The starting design is a 125-residue nanobody that sets all three CDR loops against a mostly helical face of its target, a winged helix-turn-helix domain-containing protein from Muribaculaceae. The structures are computed, and each binding outcome is a prediction from the modeled interface, not a measurement.

Target sequence: MNTDTIGLNAGCVWATLNEADALGTKQLKKIAKIKTEKDLYAALGWLAREGKVNFQESEDGKELIVSLVQ

Starting nanobody: EVQLLESGGGLVQPGGSLRLSCAASGRTFSIFAMGWFRQAPGKGREFVATIIVIIDKTYYGDSVKGRFTISRDNSKNTAYLQMNSLRAEDTAVYYCAAIRPGHFYYKEEEAYSYWGQGTQVTVSS

Modelled complex:
Amino acid sequence: MNTDTIGLNAGCVWATLNEADALGTKQLKKIAKIKTEKDLYAALGWLAREGKVNFQESEDGKELIVSLVQ
Amino acid sequence: EVQLLESGGGLVQPGGSLRLSCAASGRTFSIFAMGWFRQAPGKGREFVATIIVIIDKTYYGDSVKGRFTISRDNSKNTAYLQMNSLRAEDTAVYYCAAIRPGHFYYKEEEAYSYWGQGTQVTVSS
Repeated sequence: MNTDTIGLNAGCVWATLNEADALGTKQLKKIAKIKTEKDLYAALGWLAREGKVNFQESEDGKELIVSLVQ
Repeated sequence: EVQLLESGGGLVQPGGSLRLSCAASGRTFSIFAMGWFRQAPGKGREFVATIIVIIDKTYYGDSVKGRFTISRDNSKNTAYLQMNSLRAEDTAVYYCAAIRPGHFYYKEEEAYSYWGQGTQVTVSS
């Protein structure tokens, strides 16, 4: 994992969310073709630093719900 | 770092078809998306289509949706634009472009770091 791979994954996460209202981290990882939770959260950190995403806990508290900032 | 070479432009009748190719060379593992913009005489560049490499997701400008199809051959680092049902309004120089990691607003030309030299498409009876 390096800056380029984090940036590629951030772009894939952004593109996935741009097609959806909101997604849980399990679905987001699958659709963005990201293999590990570590890689997903690194990509989410990139997008969060840029102010591009909102986070909300799921009703059962078991995953994070992610959406784009409007 | 990355060089892009377009081909496939030319003269075609209204209603005809053309297929553009864009071959990428150099550090191609650092490409997030590949796509096309076009520029008609006296106008700015217009987004045409892009494909996100890892997820193979495609996006189109409103004016070409349903008529153009973007695809990619990963083994050749090549993107293709199949242009069907061509109209006079599609006459333009078509530029292949690519996005490096960390940029992702694929409709904005500012997101694209690498550009081809352009290929002319002319639709005329």

Numbering runs sequentially along each chain, with no antibody scheme. In CDR1, S30 hydrogen-bonds to target D4, and F32 lies against target L8, G11 and C12. In CDR2, I54 rests on target L8 and C12, I55 on target C12, A32 and K33, and Y59 on target E19.

In CDR3, P101 sits against target D4, G7 and L8, and F104 against target G11, W14 and L47. The binder's Y105 and Y106 also lean on W14, with Y105 hydrogen-bonding to target K52. Each mutant is compared with the baseline, meaning the best design so far.

## G102S in CDR3

The prediction for G102S is severely impaired binding to the target. The binder's G102 only grazes target G7 and W46, and with serine there the mutant has no reliable docked arrangement. Glycine has no side chain and allows backbone angles that other residues resist, so the loop may need its small size, its flexibility or both. The baseline keeps G102.

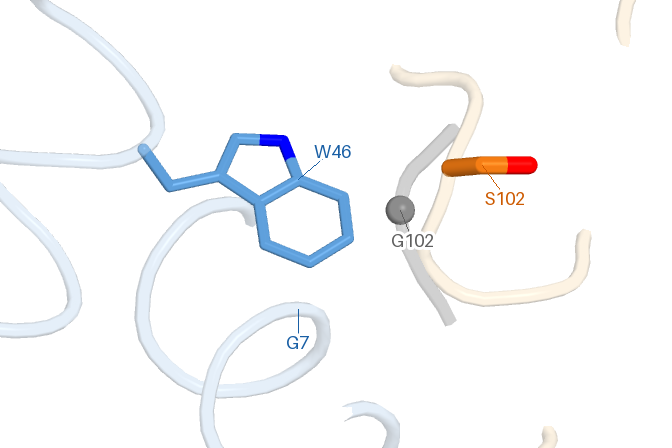
G102S beside target G7 and W46, with the old residue in gray, the new one in orange and the target's residues in blue. These views use one predicted model apiece and draw its polar contacts as dashes; the text follows the consensus of the predictions, so the two can differ.

## F104Y in CDR3

Where F104Y is made, the binder's predicted affinity climbs. Tyrosine keeps phenylalanine's contacts with target G11, W14 and L47, reaches target K52, and hydrogen-bonds to target E50. Elsewhere, binder R27 forms a salt bridge with target D4. The likely advantage is that the ring still covers the nonpolar patch while the added hydroxyl finds an acidic partner beside it. F104Y joins the baseline.

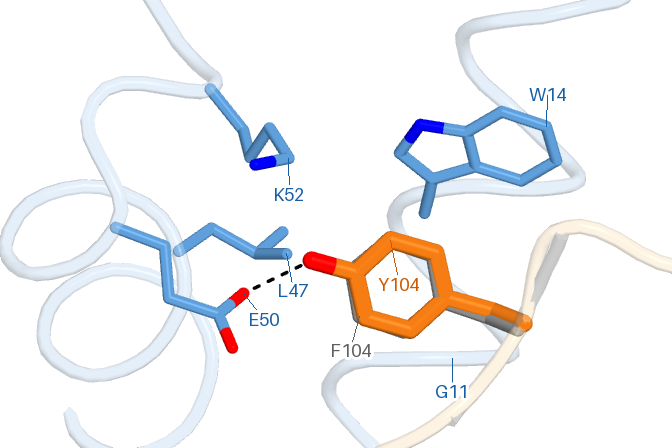
F104Y with target G11, W14, L47, E50 and K52.

## I54L in CDR2

With I54L, the binder is predicted to hold the target more firmly. Both side chains lie against target L8 and C12, and the mutant loses the salt bridge from binder R27 to target D4, so the contacts don't explain the gain. Leucine branches farther from the backbone than isoleucine and may simply fit this hydrophobic spot more comfortably. I54L is carried forward alongside F104Y.

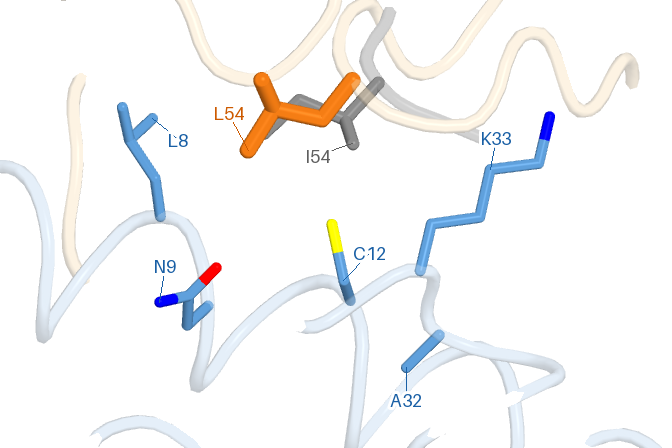
I54L with target L8, N9, C12, A32 and K33.

## P101L in CDR3

Measured against the baseline, the computed outcome for P101L is a large loss. Proline nestles against target D4, G7 and L8, whereas leucine touches D4 and L8 but no longer G7. That modest difference hardly accounts for such a drop. One plausible reading is that the loop runs too close to the target helix to accommodate a bulky, branched side chain. The edit is dropped.

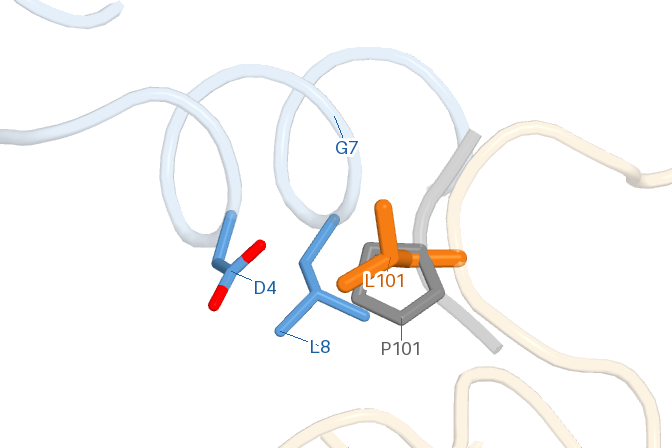
P101L with target D4, G7 and L8.

## S30Q in CDR1

For S30Q, the prediction is weaker binding. Serine hydrogen-bonds to target D4, and glutamine keeps a hydrogen bond to it while also resting against it. The added contact brings no benefit, and the reason is unclear. A longer, more flexible side chain may cost more to hold in place than it gives back. S30 stays.

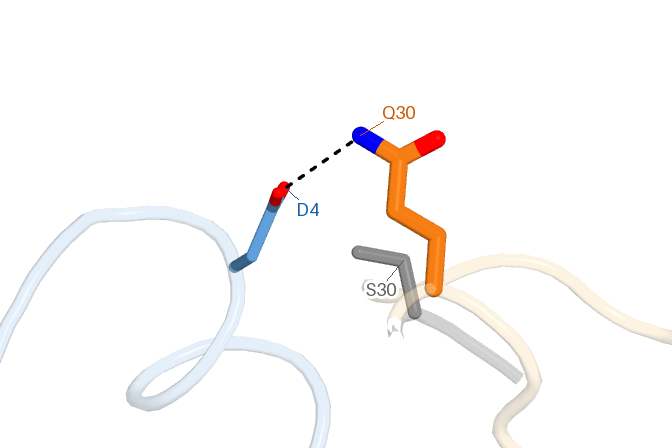
S30Q next to target D4.

## F32R in CDR1

Once F32R is made, predicted affinity falls steeply. The binder's phenylalanine covers target L8, G11 and C12, while the arginine mutant yields no trustworthy pose. That patch is largely nonpolar and offers no charged partner for a guanidinium group, so the edit probably trades a well-matched ring for a charge that is costly to bury. F32 is retained.

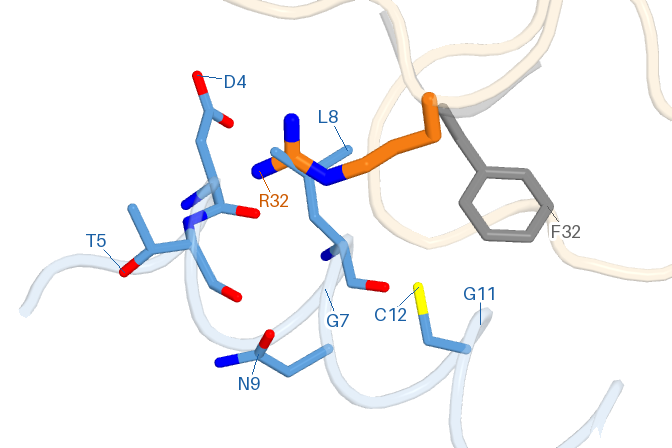
F32R, laid onto the baseline's pose, with target D4, T5, G7, L8, N9, G11 and C12.

## Y59M in CDR2

With Y59M, the binder is expected to hold the target far less firmly. In the current baseline, Y59 both lies against target E19 and hydrogen-bonds to it. Methionine makes no consistent contact with the target. Binder K57 comes to rest on E19, while binder Y104 loses its packing against target E50. A flexible chain appears to be a poor substitute for the broad, rigid ring, and the baseline is unchanged.

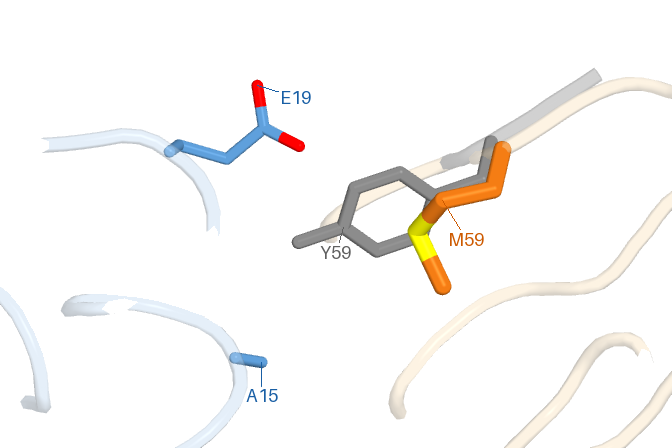
Y59M with target A15 and E19.

## Y104N in CDR3

Relative to the baseline, Y104N comes out as a heavy predicted loss. Tyrosine spans target G11, W14, L47 and E50 and hydrogen-bonds to E50, but with asparagine no convincing complex emerges. Asparagine can form hydrogen bonds too, yet it is presumably too short and polar to cover the tryptophan and leucine as a ring does. Y104 remains.

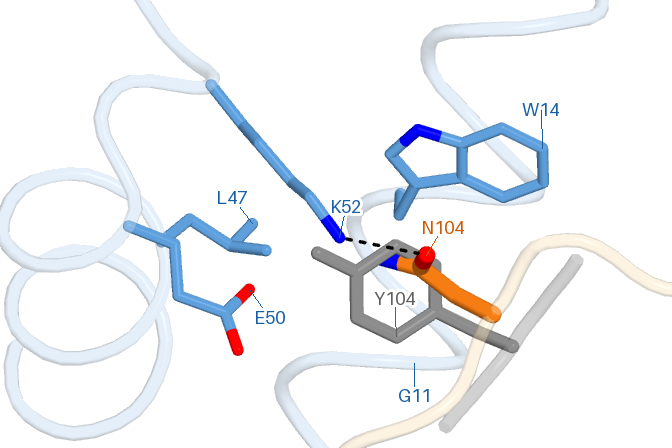
Y104N with target G11, W14, L47, E50 and K52.

## Y59F in CDR2

The prediction for Y59F is essentially unaltered binding. Phenylalanine still lies against target E19 but cannot hydrogen-bond to it, and the salt bridge between binder K57 and E19 also disappears. Taken with Y59M, this suggests that the aromatic ring does most of the work. The polar links may add little because water competes for them. With no clear gain, the baseline keeps Y59.

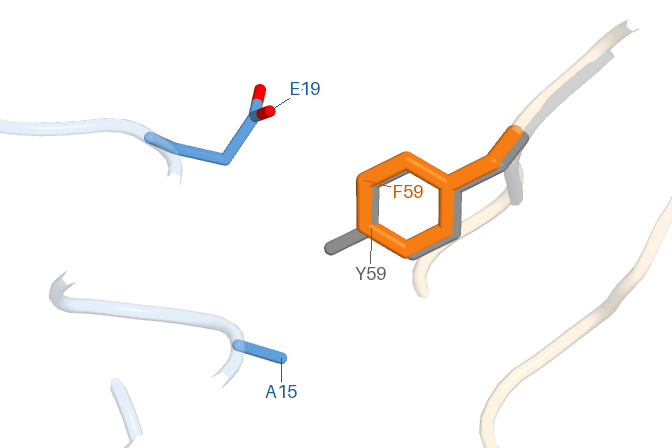
Y59F with target A15 and E19.

## F32Y in CDR1

When F32Y is introduced, the binder's computed affinity drops sharply. Tyrosine keeps the contacts with target L8, G11 and C12 and adds a hydrogen bond to the G11 backbone. Binder Y104 also gains a hydrogen bond to target W46 and a contact with target K52, while binder P101 loses its contact with target D4.

From the contacts alone, you would not expect this result. The hydroxyl may crowd the helix or be costly to strip of water, nudging the neighboring loop as it settles. Together with F32R, it points to a site that prefers a purely nonpolar ring. F32 stays.

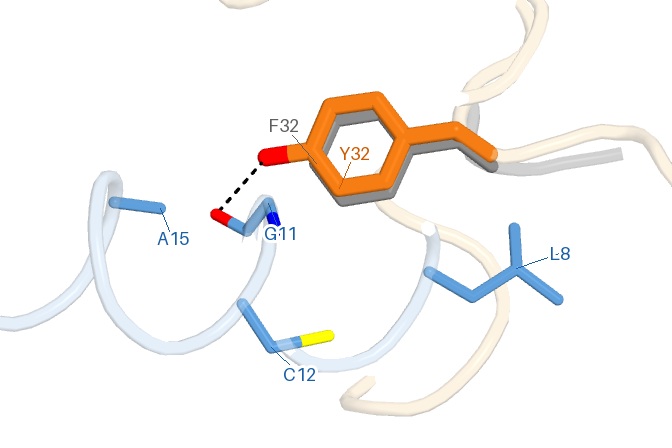
F32Y with target L8, G11, C12 and A15.

## Y106E in CDR3

With Y106E, the modeled binder holds the target less firmly. Tyrosine leans on target W14, which glutamate only brushes. The salt bridge from binder R27 to target D4 returns, but binder Y59 stops packing against target E19. A carboxylate is a poor match for the face of a tryptophan, so lost aromatic contact is a likely contributor. The edit is not kept.

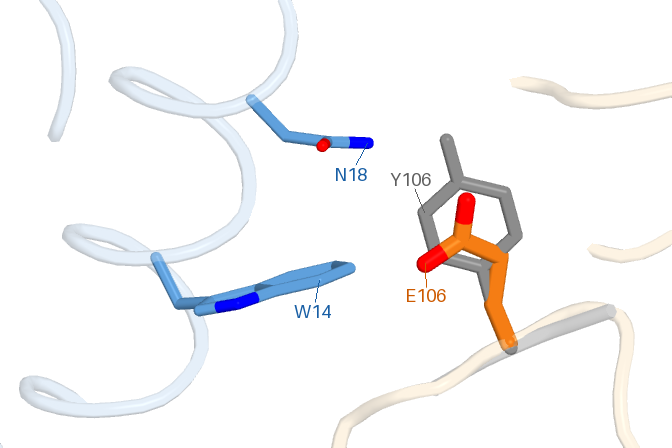
Y106E with target W14 and N18.

## G102L in CDR3

Compared with the baseline, the predicted result of G102L is a major loss. Glycine here skims target G7, W46 and E50, and the leucine mutant finds no dependable binding pose. A small polar side chain and a larger hydrophobic one have now fared alike, which suggests a constraint of space or backbone shape more than polarity. G102 is retained.

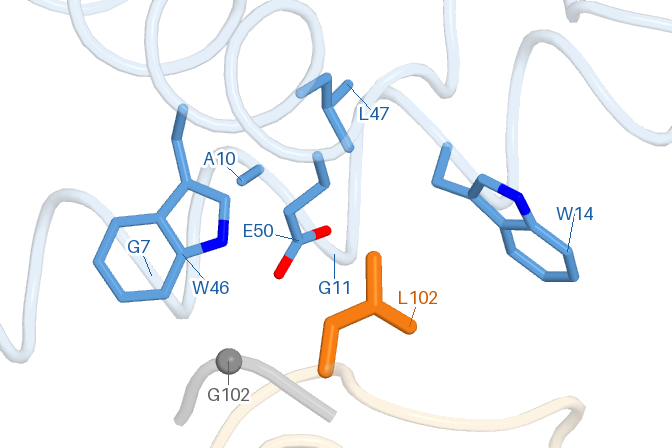
G102L with target G7, A10, G11, W14, W46, L47 and E50.

## P101S in CDR3

The prediction for P101S is improved binding. Serine gives up proline's contact with target G7, stays against target D4 and L8, and hydrogen-bonds to the backbone of both. Proline has neither a hydroxyl nor a backbone NH to offer. Serine probably benefits from adding polar bonds while remaining small enough to sit close to the helix. Since it too lacks the G7 contact, that loss alone is unlikely to explain P101L. P101S joins F104Y and I54L in the baseline.

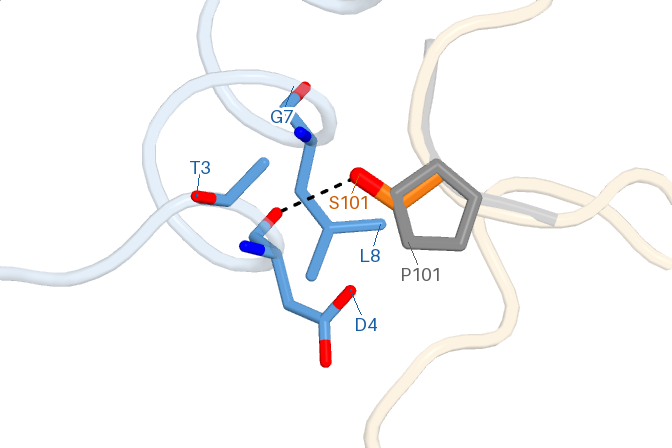
P101S with target T3, D4, G7 and L8.

## Y106P in CDR3

Where Y106P is made, expected affinity slips. Proline still touches target W14, as tyrosine does. However, binder Y59 loses both its hydrogen bond and its packing with target E19, and binder K57 settles against that residue. Both replacements at 106 disturb Y59, so this tyrosine may help set the binder's overall seating as well as covering W14. Y106 stays.

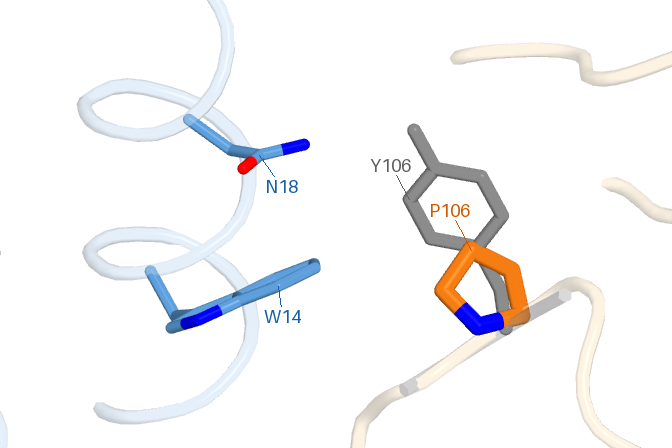
Y106P with target W14 and N18.

## Y104K in CDR3

With Y104K, the binder's predicted hold on the target is much weaker. Tyrosine covers target G11, W14, L47 and E50 and hydrogen-bonds to E50, whereas the lysine mutant has no credible docked structure. Lysine could in principle pair with E50, but its slim, charged chain cannot reproduce a ring's flat surface. As with Y104N, aromatic packing seems to be the first requirement. The baseline is unchanged.

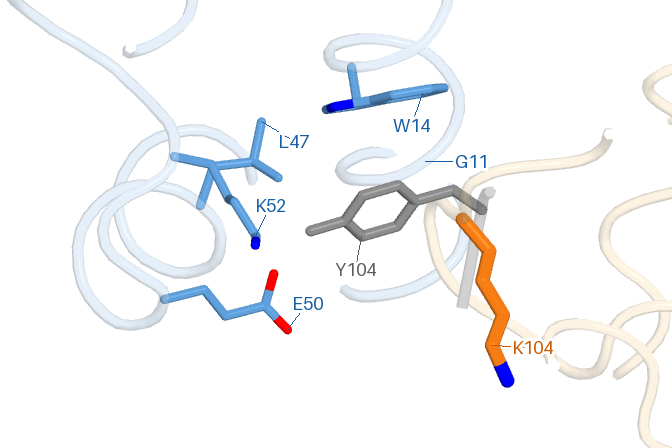
Y104K, laid onto the baseline's pose, with target G11, W14, L47, E50 and K52.

## S101K in CDR3

Set against the baseline, S101K is a large computed loss. Serine tucks against target D4 and L8 and hydrogen-bonds to their backbone, while lysine leaves the complex without a well-defined pose. The nearby acidic D4 is apparently not enough to make a positive charge welcome. As with leucine, the side chain is probably too big. S101 remains.

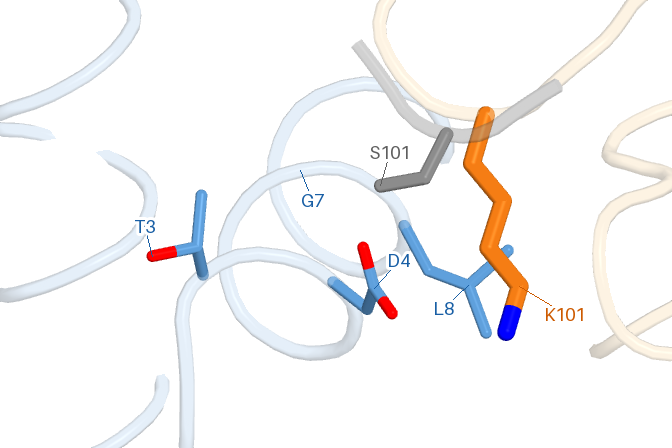
S101K with target T3, D4, G7 and L8.

## S101T in CDR3

For S101T, the prediction is strongly impaired binding. Threonine reproduces serine's packing and backbone hydrogen bonds with target D4 and L8, so the contacts leave the result unexplained. Its extra methyl group branches right beside the backbone and may strain the loop or crowd a close fit. That would agree with the poor showing of leucine and lysine. S101 is kept.

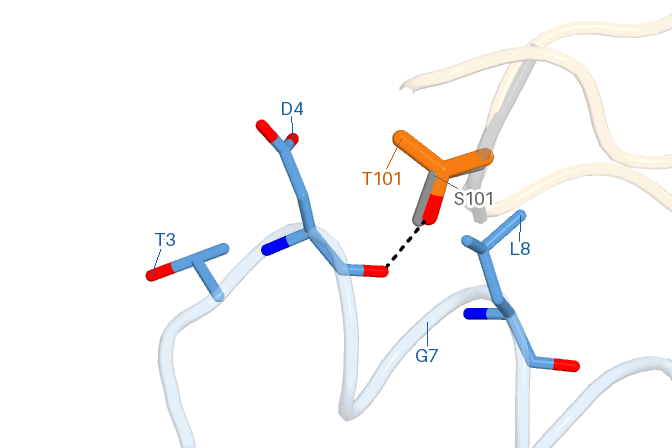
S101T with target T3, D4, G7 and L8.

## The resulting design

The best design carries I54L, P101S and F104Y. It is predicted to bind far better than the starting nanobody, and its interface is modeled with confidence.

Final sequence: EVQLLESGGGLVQPGGSLRLSCAASGRTFSIFAMGWFRQAPGKGREFVATIIVLIDKTYYGDSVKGRFTISRDNSKNTAYLQMNSLRAEDTAVYYCAAIRSGHYYYKEEEAYSYWGQGTQVTVSS

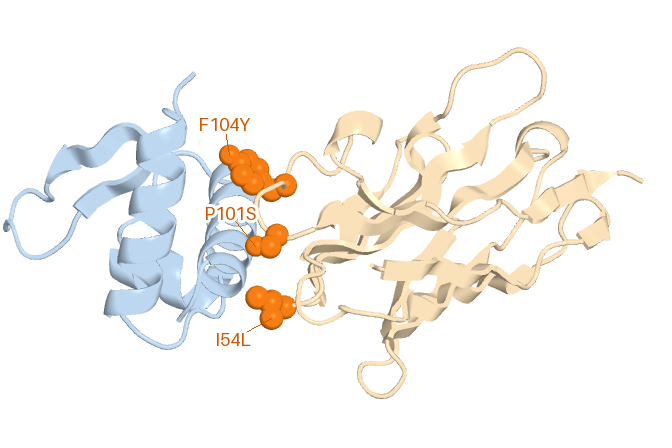
The whole final complex, with the target in pale blue, the binder in pale orange and the side chains that differ from the start as orange spheres.

## What this target wants

The predictions favor nonpolar and aromatic cover along the target helix that carries L8, G11, C12 and W14. At binder position 32 they favor phenylalanine over both tyrosine and arginine, and at 54 leucine over isoleucine. Position 104 wants a ring against target W14 and L47, preferably tyrosine, whose hydroxyl reaches target E50.

At binder position 106, tyrosine is favored against target W14. Position 59 wants an aromatic ring against target E19, with the hydroxyl optional. The binder's I55 and Y105 also contribute contacts, but neither is varied here.

Where CDR3 approaches the start of that helix, the predictions favor very small residues: serine at 101, bonding to the backbone of target D4 and L8, and glycine at 102. They argue against extra bulk at either position, even threonine's methyl at 101, against lengthening binder S30 to glutamine, and against replacing the interface rings with charged or flexible chains. They also caution against judging an edit by its added contacts, since a new hydrogen bond can accompany a predicted gain, as in F104Y, or a large predicted loss, as in F32Y.